Antibody Fv substitutions against an HPt domain-containing protein

The starting design was an antibody Fv that sat across a largely helical surface of an HPt domain-containing protein from Bacteroidota.

Target: MTLKSKLDFRYLETMAAGDPKTIKTLLEGLRSELRDDLPRARLLLQAKDWAGLERFCHHFKSTLSFSGHAALVAANESLWKIAKQQGKSSTDTDALLKKMEQYANLVTQEVNRLLKNS

Starting design: VH: EVQLQQSGPELEKPGASVKISCMASGYTVTDYEMNWVKQSNGKSLEWIGNIDFSIGAARYNQKFKDKATLTVDKSSSTAYMQLKSLTSEDSAVYYCAREYYEDDGPSYLDYWGQGTSVTVSS VL: DIVMTQSPATLSVTPGDRVSLSCRASQSVAERLHWYQQKSHESPRLLIKYFSQSGIPSRFSGSGSGSDFTLSINSVEPEDVGVYYCQNHHLFLLTFGSGTKLEIK

Predicted starting complex, target first:
């Protein structure tokens, strides 16, 4: 099964071996993790818990590999690198996280559309 | 030097709740996440979830989401797991274990507590 | 969900034997998989991590990729008796294999 989307879901499709039920399960899992896990990053950043933020970005990487959104994947990697350097960066980390939140909303909207049209 | 000291054995009745503790020493607890693992009668290990000491945020294996509650007390470097509505299927040894990873590699559990036996009488 | 199946369930050997313990994932995973050893009446301990093997006897080695992984012991010693578990990390979920018991004949 091949998803019709502006996002690149080829990795998700490969890990599902093209099985429609598995694709649906992975899409639902992606949506749940974007909703439930991403707010933790905001709390960690506000607390300036750089070790916690590094761990968050590490865990979130697995979820984002299914997202089909290259800019979201890259933003998470950038945030991970900032956290590893304990916040020492010229990058505005709040703006970066806001961008990640916006990208996650776009991914969620696309997932909802795909699940609706299944 | 890293040590995870768990609370002692528990014997409980069906329907009761139990709270297991895991006191960490030898490292900065806010730098790592604490995990909980179930082992039933020497069978395969099951991951229950993990928790961050800094903000108390927990993640759960969906199988255990309605069974287990993970909490932490940062000031005492102690993690807790509460199991509710106990049945005989909850009889097991429960481990706390510290989570680590290297670079972009998958997580693993590098130090384990000694285990806490929970027995639910029929 | 990923299921990690280990075979054989029990492996009876003679000291000095070369042995292989298999771990198979129900779907393709990253080539990064960890192994744990649990001796009788002890908690599990990390044996092999995916890109670092320091601190373990050289007779232990890990190999594999995709969905098929192997723990090899090139000359079994009596102290190696115990249960061996593979572990994978996927979508926040840590998944353990069913375990292989290694025992001496």
């Amino acid at each position: 099964m091949t998803l019709k989307s502006k996002l690149d879901f080829r990795y998700l499709e490969t890990m599902a071996a093209g099985d429609p039920k598995t694709i649906k399960t992975l899409l639902e899992g992606l949506r749940s993790e974007l909703r439930d896990d991403l707010p933790r990053a905001r709390l960690l950043l506000q607390a300036k818990d750089w070790a916690g933020l590094e761990r968050f970005c590490h865990h979130f990487k697995s979820t984002l590999s299914f997202s089909g959104h290259a800019a979201l994947v890259a933003a998470n990697e950038s945030l991970w690198k900032i956290a590893k350097q304990q916040g020492k960066s010229s990058t505005d980390t709040d703006a970066l996280l806001k961008k990640m939140e916006q990208y996650a909303n776009l991914v969620t909207q696309e997932v909802n559309r795909l699940l609706k049209n299944s | 030097e890293v040590q995870l000291q768990q609370s002692g054995p528990e014997l409980e009745k069906p329907g009761a709740s139990v709270k297991i503790s895991c006191m960490a020493s030898g490292y900065t607890v806010t730098d790592y996440e604490m995990n909980w693992v179930k082992q039933s009668n020497g069978k395969s290990l099951e991951w229950i979830g993990n928790i961050d000491f800094s903000i108390g945020a927990a993640r759960y294996n969906q199988k255990f989401k309605d069974k287990a509650t993970l909490t932490v007390d940062k000031s005492s470097s102690t993690a807790y797991m509460q199991l509710k509505s106990l049945t005989s299927e909850d009889s097991a040894v429960y481990y706390c274990a510290r989570e680590y990873y290297e670079d972009d590699g998958p997580s693993y559990l590098d130090y384990w507590g000694q285990g806490t036996s929970v027995t639910v009488s029929s | 969900d990923i299921v990690m199946t280990q075979s054989p369930a029990t492996l009876s050997v003679t000291p000095g034997d070369r042995v292989s313990l298999s771990c198979r994932a129900s779907q393709s995973v990253a080539e990064r998989l960890h192994w744990y050893q649990q001796k009788s009446h002890e908690s599990p301990r990390l044996l092999i991590k995916y890109f670092s093997q320091s601190g373990i006897p050289s007779r232990f080695s890990g190999s594999g990729s995709g969905s098929d992984f192997t723990l090899s012991i090139n000359s079994v010693e009596p102290e190696d008796v115990g249960v061996y578990y593979c572990q994978n990390h996927h979508l926040f979920l840590l998944t353990f294999g069913s375990g292989t018991k290694l025992e001496i004949k």

Binder residues carry H: (heavy chain) or L: (light chain), target residues have no prefix, and numbering is sequential along each chain. All structures and outcomes here were computed, so they are plausible guesses rather than measurements.

CDR-H1 held the target's Arg55 through backbone hydrogen bonds and a salt bridge from H:Glu33. CDR-H2 added salt bridges to Arg55 and Asp37 and covered Leu43 and Leu44. CDR-H3 lay along His58, His59 and Lys61, while CDR-L3 rested against Glu33, Thr63 and Phe66.

1. For H:Asp31 to Pro, H:Glu99 to Tyr and H:Ser107 to Arg together, binding was expected to fall sharply. H:Asp31 had made a backbone hydrogen bond to Arg55, H:Glu99 had hydrogen-bonded to His59, and H:Ser107 had grazed His58 and His59. The variant could not be placed reliably. Crowding near the histidines or a strained CDR-H1 backbone may have contributed.

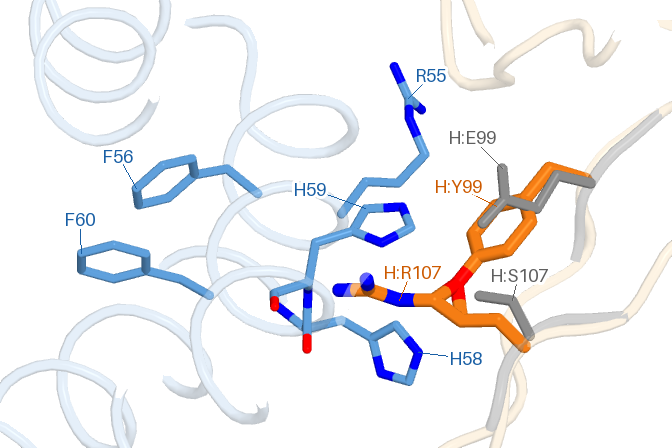
H:Ser107 to Arg and H:Glu99 to Tyr, laid onto the earlier pose, with old side chains gray, new ones orange and target residues, including His58 and His59, blue. The close-ups each come from a single predicted structure, whose polar contacts are dashed; the text goes by what most predictions agree on, which may be fewer bonds.

2. With H:Asp104 to Glu, the modelled grip on the target neither tightened nor loosened appreciably. Both acids formed a salt bridge with Lys61, suggesting that this CDR-H3 pairing could absorb an extra methylene group.

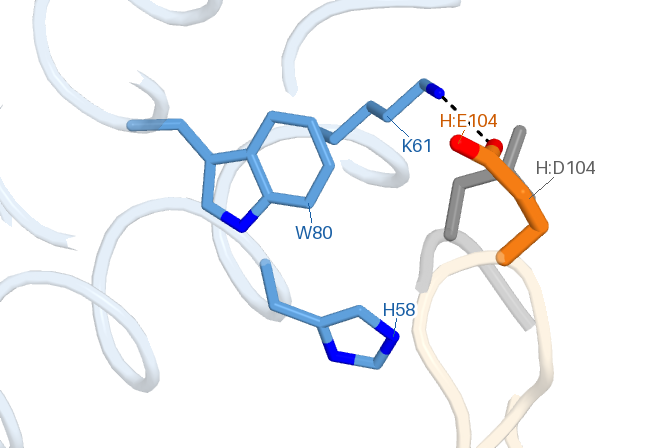
H:Asp104 to Glu, with target His58, Lys61 and Trp80.

3. The predicted effect of H:Ser107 to Gly on affinity was detrimental. Serine had only brushed His58 and His59, yet without it the pose became uncertain. Glycine allows more backbone motion and may have left CDR-H3 less ordered.

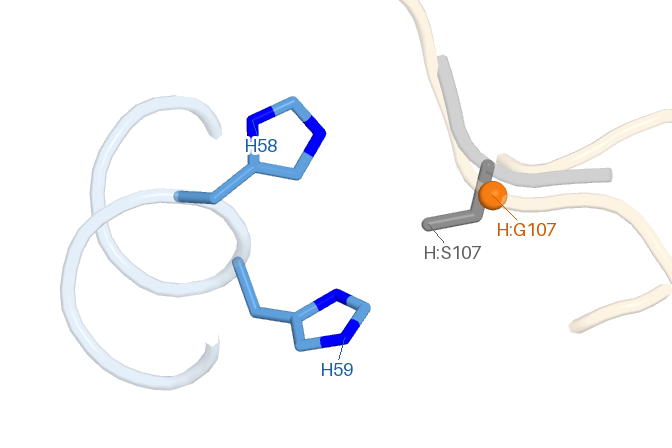
H:Ser107 to Gly, with target His58 and His59.

4. Judged against the running best, still the starting design, H:Asp104 to Glu, L:Leu91 to Ile and L:Phe92 to Leu conferred essentially no change in predicted binding. The Lys61 salt bridge survived, L:Ile91 packed against Phe66 but no longer Thr63, and L:Leu92 still met Glu33. Each replacement broadly preserved the old chemistry.

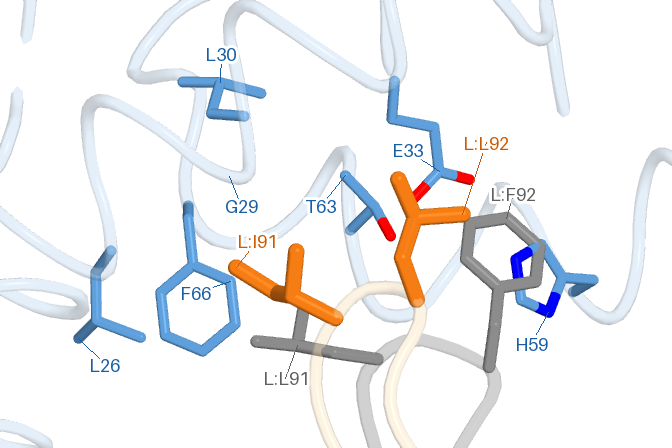
L:Leu91 to Ile and L:Phe92 to Leu, with target Glu33, Thr63 and Phe66.

5. Next came H:Thr30 to Ser, predicted to do little to binding. This CDR-H1 position hydrogen-bonded to Arg55 through its backbone both before and after, so the methyl group was probably dispensable.

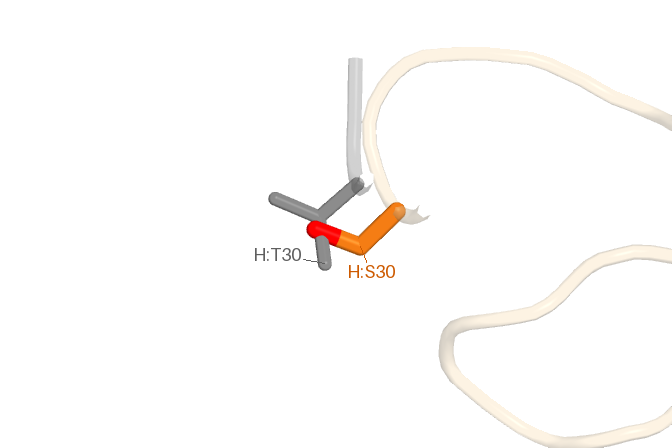
H:Thr30 to Ser, with no target residue near enough to be drawn.

6. In silico, H:Ser107 to Thr raised affinity, and the variant became the running best. Threonine grazed only His58, where serine had also reached His59. Elsewhere, H:Glu33 lost a hydrogen bond to His59 and H:Ile55 came away from Leu43. These contacts did not explain the gain. Given the glycine result, a β-branched residue may have steadied the loop.

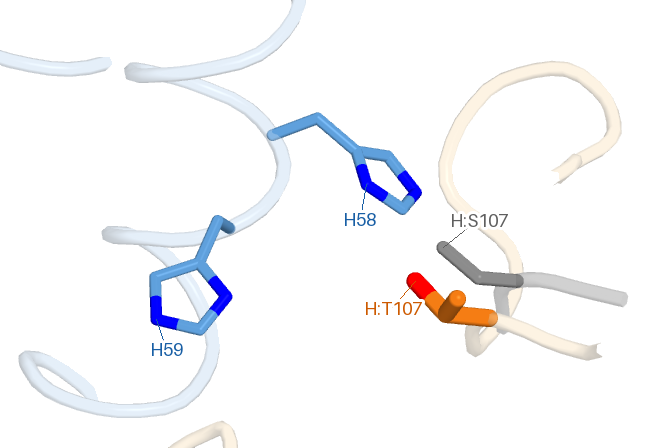
H:Ser107 to Thr, with target His58 and His59.

7. For H:Tyr101 to Gln, the model expected a steep fall in binding. The tyrosine in CDR-H3 had lain against Arg55 and His58, and the variant had no dependable pose. An aromatic ring offers arginine and histidine a broad, flat surface, which glutamine presumably could not replace.

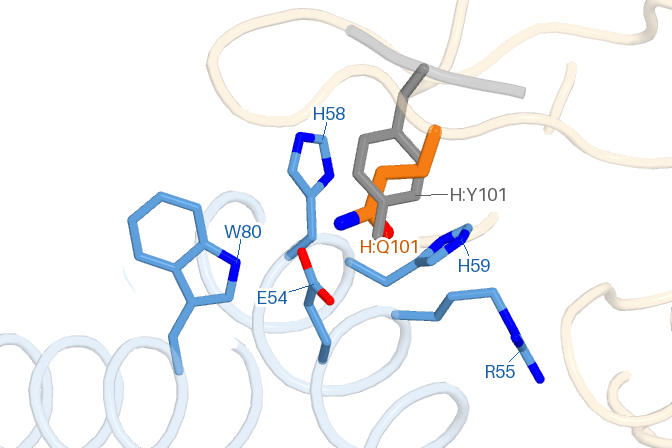
H:Tyr101 to Gln, with target Glu54, Arg55 and His58.

8. The computed grip of the L:Ser28 to Asp variant stayed about level. Serine in CDR-L1 had packed against Met15, which aspartate only skimmed. Contacts elsewhere came and went, with H:Ile55 regaining Leu43 and L:Gln27 leaving Thr22, and may have balanced out.

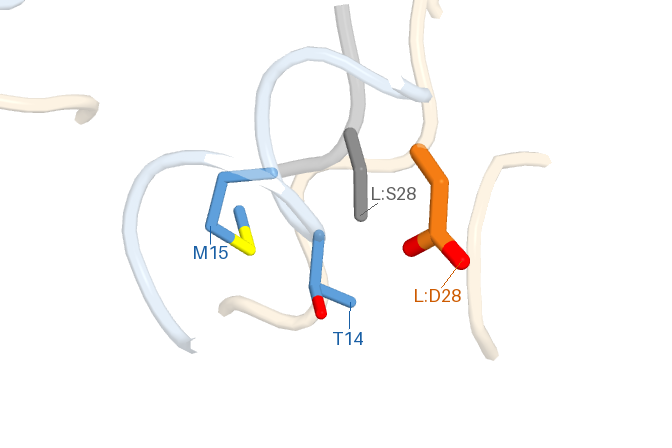
L:Ser28 to Asp, with target Thr14 and Met15.

9. Together, H:Asp52 to Glu, H:Ser54 to Val and L:Phe92 to Met had a detrimental effect on predicted affinity. Position H:52 lost its salt bridge to Arg55 but stayed near the like-charged Asp49. H:Val54 packed against Asp49, where serine had offered a hydrogen bond, and the salt bridge from H:Asp104 to Lys61 also vanished. L:Met92 kept the contacts with Glu33 and His59. The lost polar pairings were a plausible cause, though no substitution was isolated.

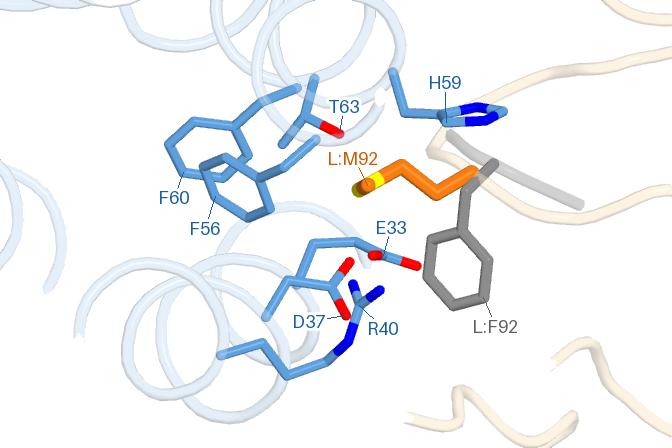
L:Phe92 to Met, with target Glu33, His59 and Thr63.

10. Against the running best, H:Arg59 to Lys conferred diminished binding in the model. Lysine kept the salt bridge to Asp37, added one to Glu33 and stayed against Arg40, but lost the packing on His59. Arginine's flat guanidinium group may have mattered more here than another charge pair.

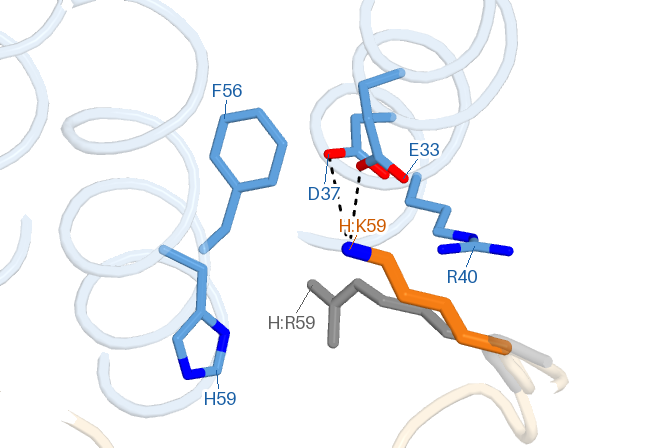
H:Arg59 to Lys, with target Glu33, Asp37, Arg40 and His59.

11. For H:Tyr32 to Phe, the prediction was roughly unchanged binding. Either ring made only glancing contact with Arg55, so the hydroxyl apparently contributed little.

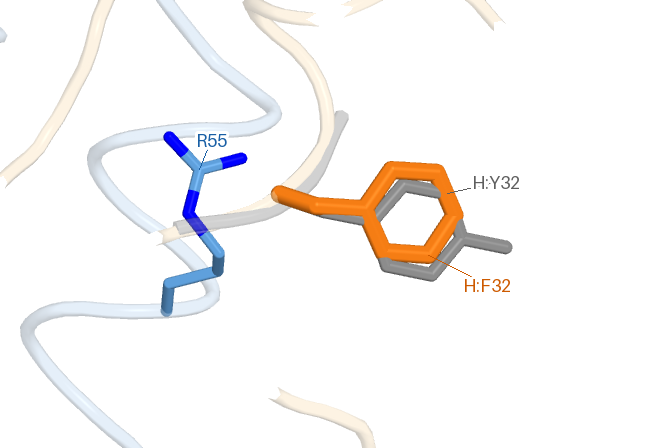
H:Tyr32 to Phe, with target Arg55.

12. In silico, H:Tyr101 to Ile, H:Thr107 to Asp and L:Leu91 to Gly lowered affinity greatly. They removed the ring against Arg55 and His58, the threonine beside His58, and the side chain against Gly29, Thr63 and Phe66. No trustworthy pose emerged. Trial 7 made the missing ring a suspect, but any of the three could have contributed.

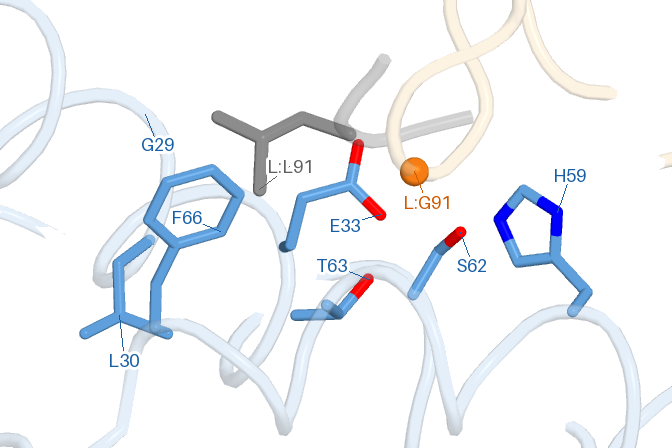
L:Leu91 to Gly, laid onto the earlier pose, with target Gly29, Thr63 and Phe66.

13. For L:His90 to Asn, binding was expected to rise, and the substitution joined H:Thr107 in the running best. Histidine had packed against Leu26 and Phe66, whereas asparagine hardly reached Phe66. The contacts did not account for the gain, although a smaller residue may have let CDR-L3 settle more comfortably.

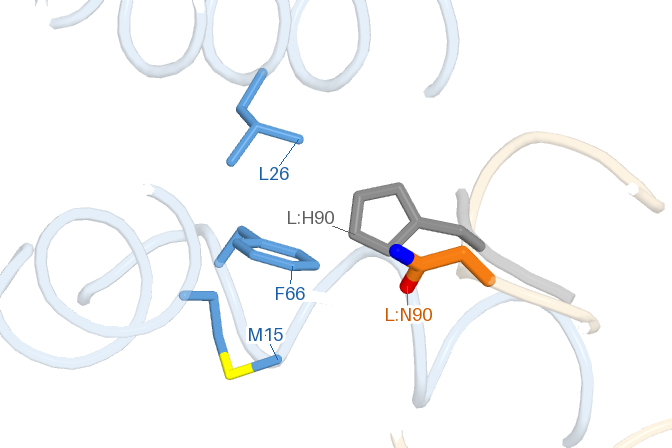
L:His90 to Asn, with target Met15, Leu26 and Phe66.

14. L:Val29 to Ile left the modelled grip much as it was. Both side chains merely brushed Met15, so the added carbon seemed to find little to cover. Elsewhere, H:Ala57 lost its packing against Arg40.

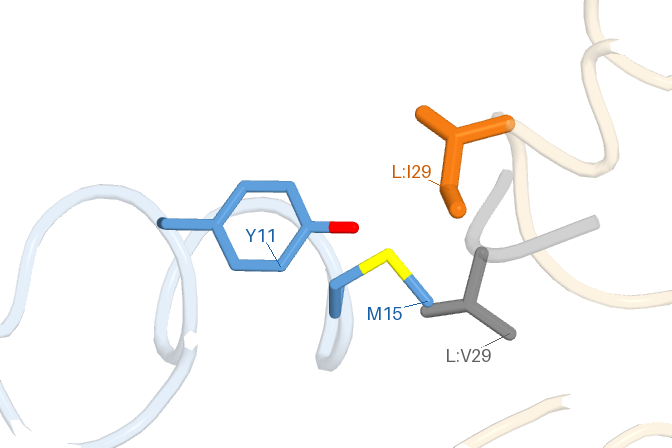
L:Val29 to Ile, with the old binder laid onto the new pose beside target Tyr11 and Met15.

15. The predicted effect of H:Ile55 to Leu, H:Ala57 to Leu and L:Leu91 to Ser was beneficial, and all three were carried forward. H:Leu55 added Ala47 to the contacts with Leu43 and Leu44. H:Leu57 packed against Arg40 and Leu44 and made a backbone hydrogen bond to Arg40. L:Ser91 kept Thr63 and Phe66 and added Ser62. Elsewhere, H:Tyr101 gained a hydrogen bond to Glu54 and L:Phe92 reached Phe66, while H:Asp52 lost its salt bridge to Arg55. Fuller coverage of nonpolar surface plausibly helped, but the credit could not be divided.

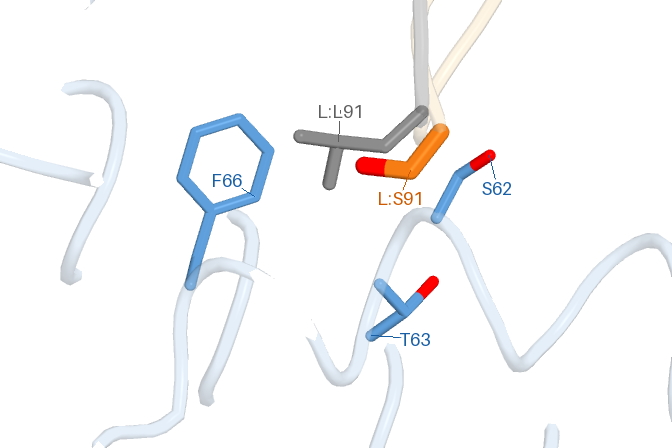
L:Leu91 to Ser, with target Ser62, Thr63 and Phe66.

16. Judged against the running best, H:Asp52 to Tyr conferred weaker predicted binding. Tyrosine removed the like-charge pairing with Asp49, hydrogen-bonded to that residue and the Gly52 backbone, and packed against Leu44. However, H:Leu55 lost Leu43, H:Leu57 lost Leu44, and H:Thr30 lost its hydrogen bond to Arg55. Although new hydrogen bonds also formed elsewhere, the bulky ring may have displaced more valuable contacts.

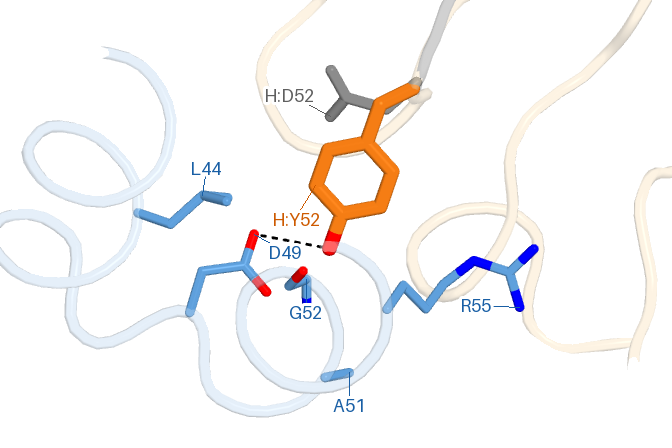
H:Asp52 to Tyr, with target Leu44, Asp49, Gly52 and Arg55.

The best design overall came from trial 15 and carried H:Leu55, H:Leu57, H:Thr107, L:Asn90 and L:Ser91. It was predicted to bind far better than the start, with a confidently modelled interface.

Final design: VH: EVQLQQSGPELEKPGASVKISCMASGYTVTDYEMNWVKQSNGKSLEWIGNIDFSLGLARYNQKFKDKATLTVDKSSSTAYMQLKSLTSEDSAVYYCAREYYEDDGPTYLDYWGQGTSVTVSS VL: DIVMTQSPATLSVTPGDRVSLSCRASQSVAERLHWYQQKSHESPRLLIKYFSQSGIPSRFSGSGSGSDFTLSINSVEPEDVGVYYCQNHNSFLLTFGSGTKLEIK

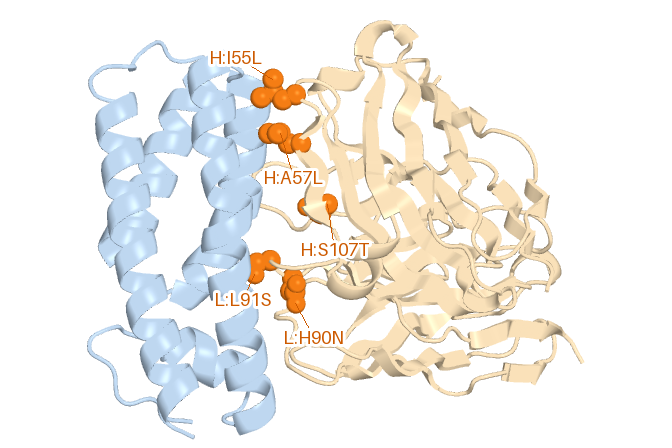
The final complex, with the target pale blue, the binder pale orange and side chains that differ from the start as orange spheres.

Against this target, the predictions favored an aromatic H:Tyr101 on Arg55 and His58, arginine over lysine at H:59 beside Asp37 and His59, and threonine at H:107. They favored leucines at H:55 and H:57 over the patch around Leu44 and serine at L:91, though only as a set. Near Phe66, they preferred a compact asparagine at L:90, with L:Phe92 providing broad packing. The favored design also kept acids facing Arg55 (H:Glu33) and Lys61 (H:Asp104), and a hydroxyl facing Asp49 (H:Ser54). The predictions argued against losing the ring at H:101, placing glycine at H:107 or adding bulk at H:52, even when that bulk brought new contacts.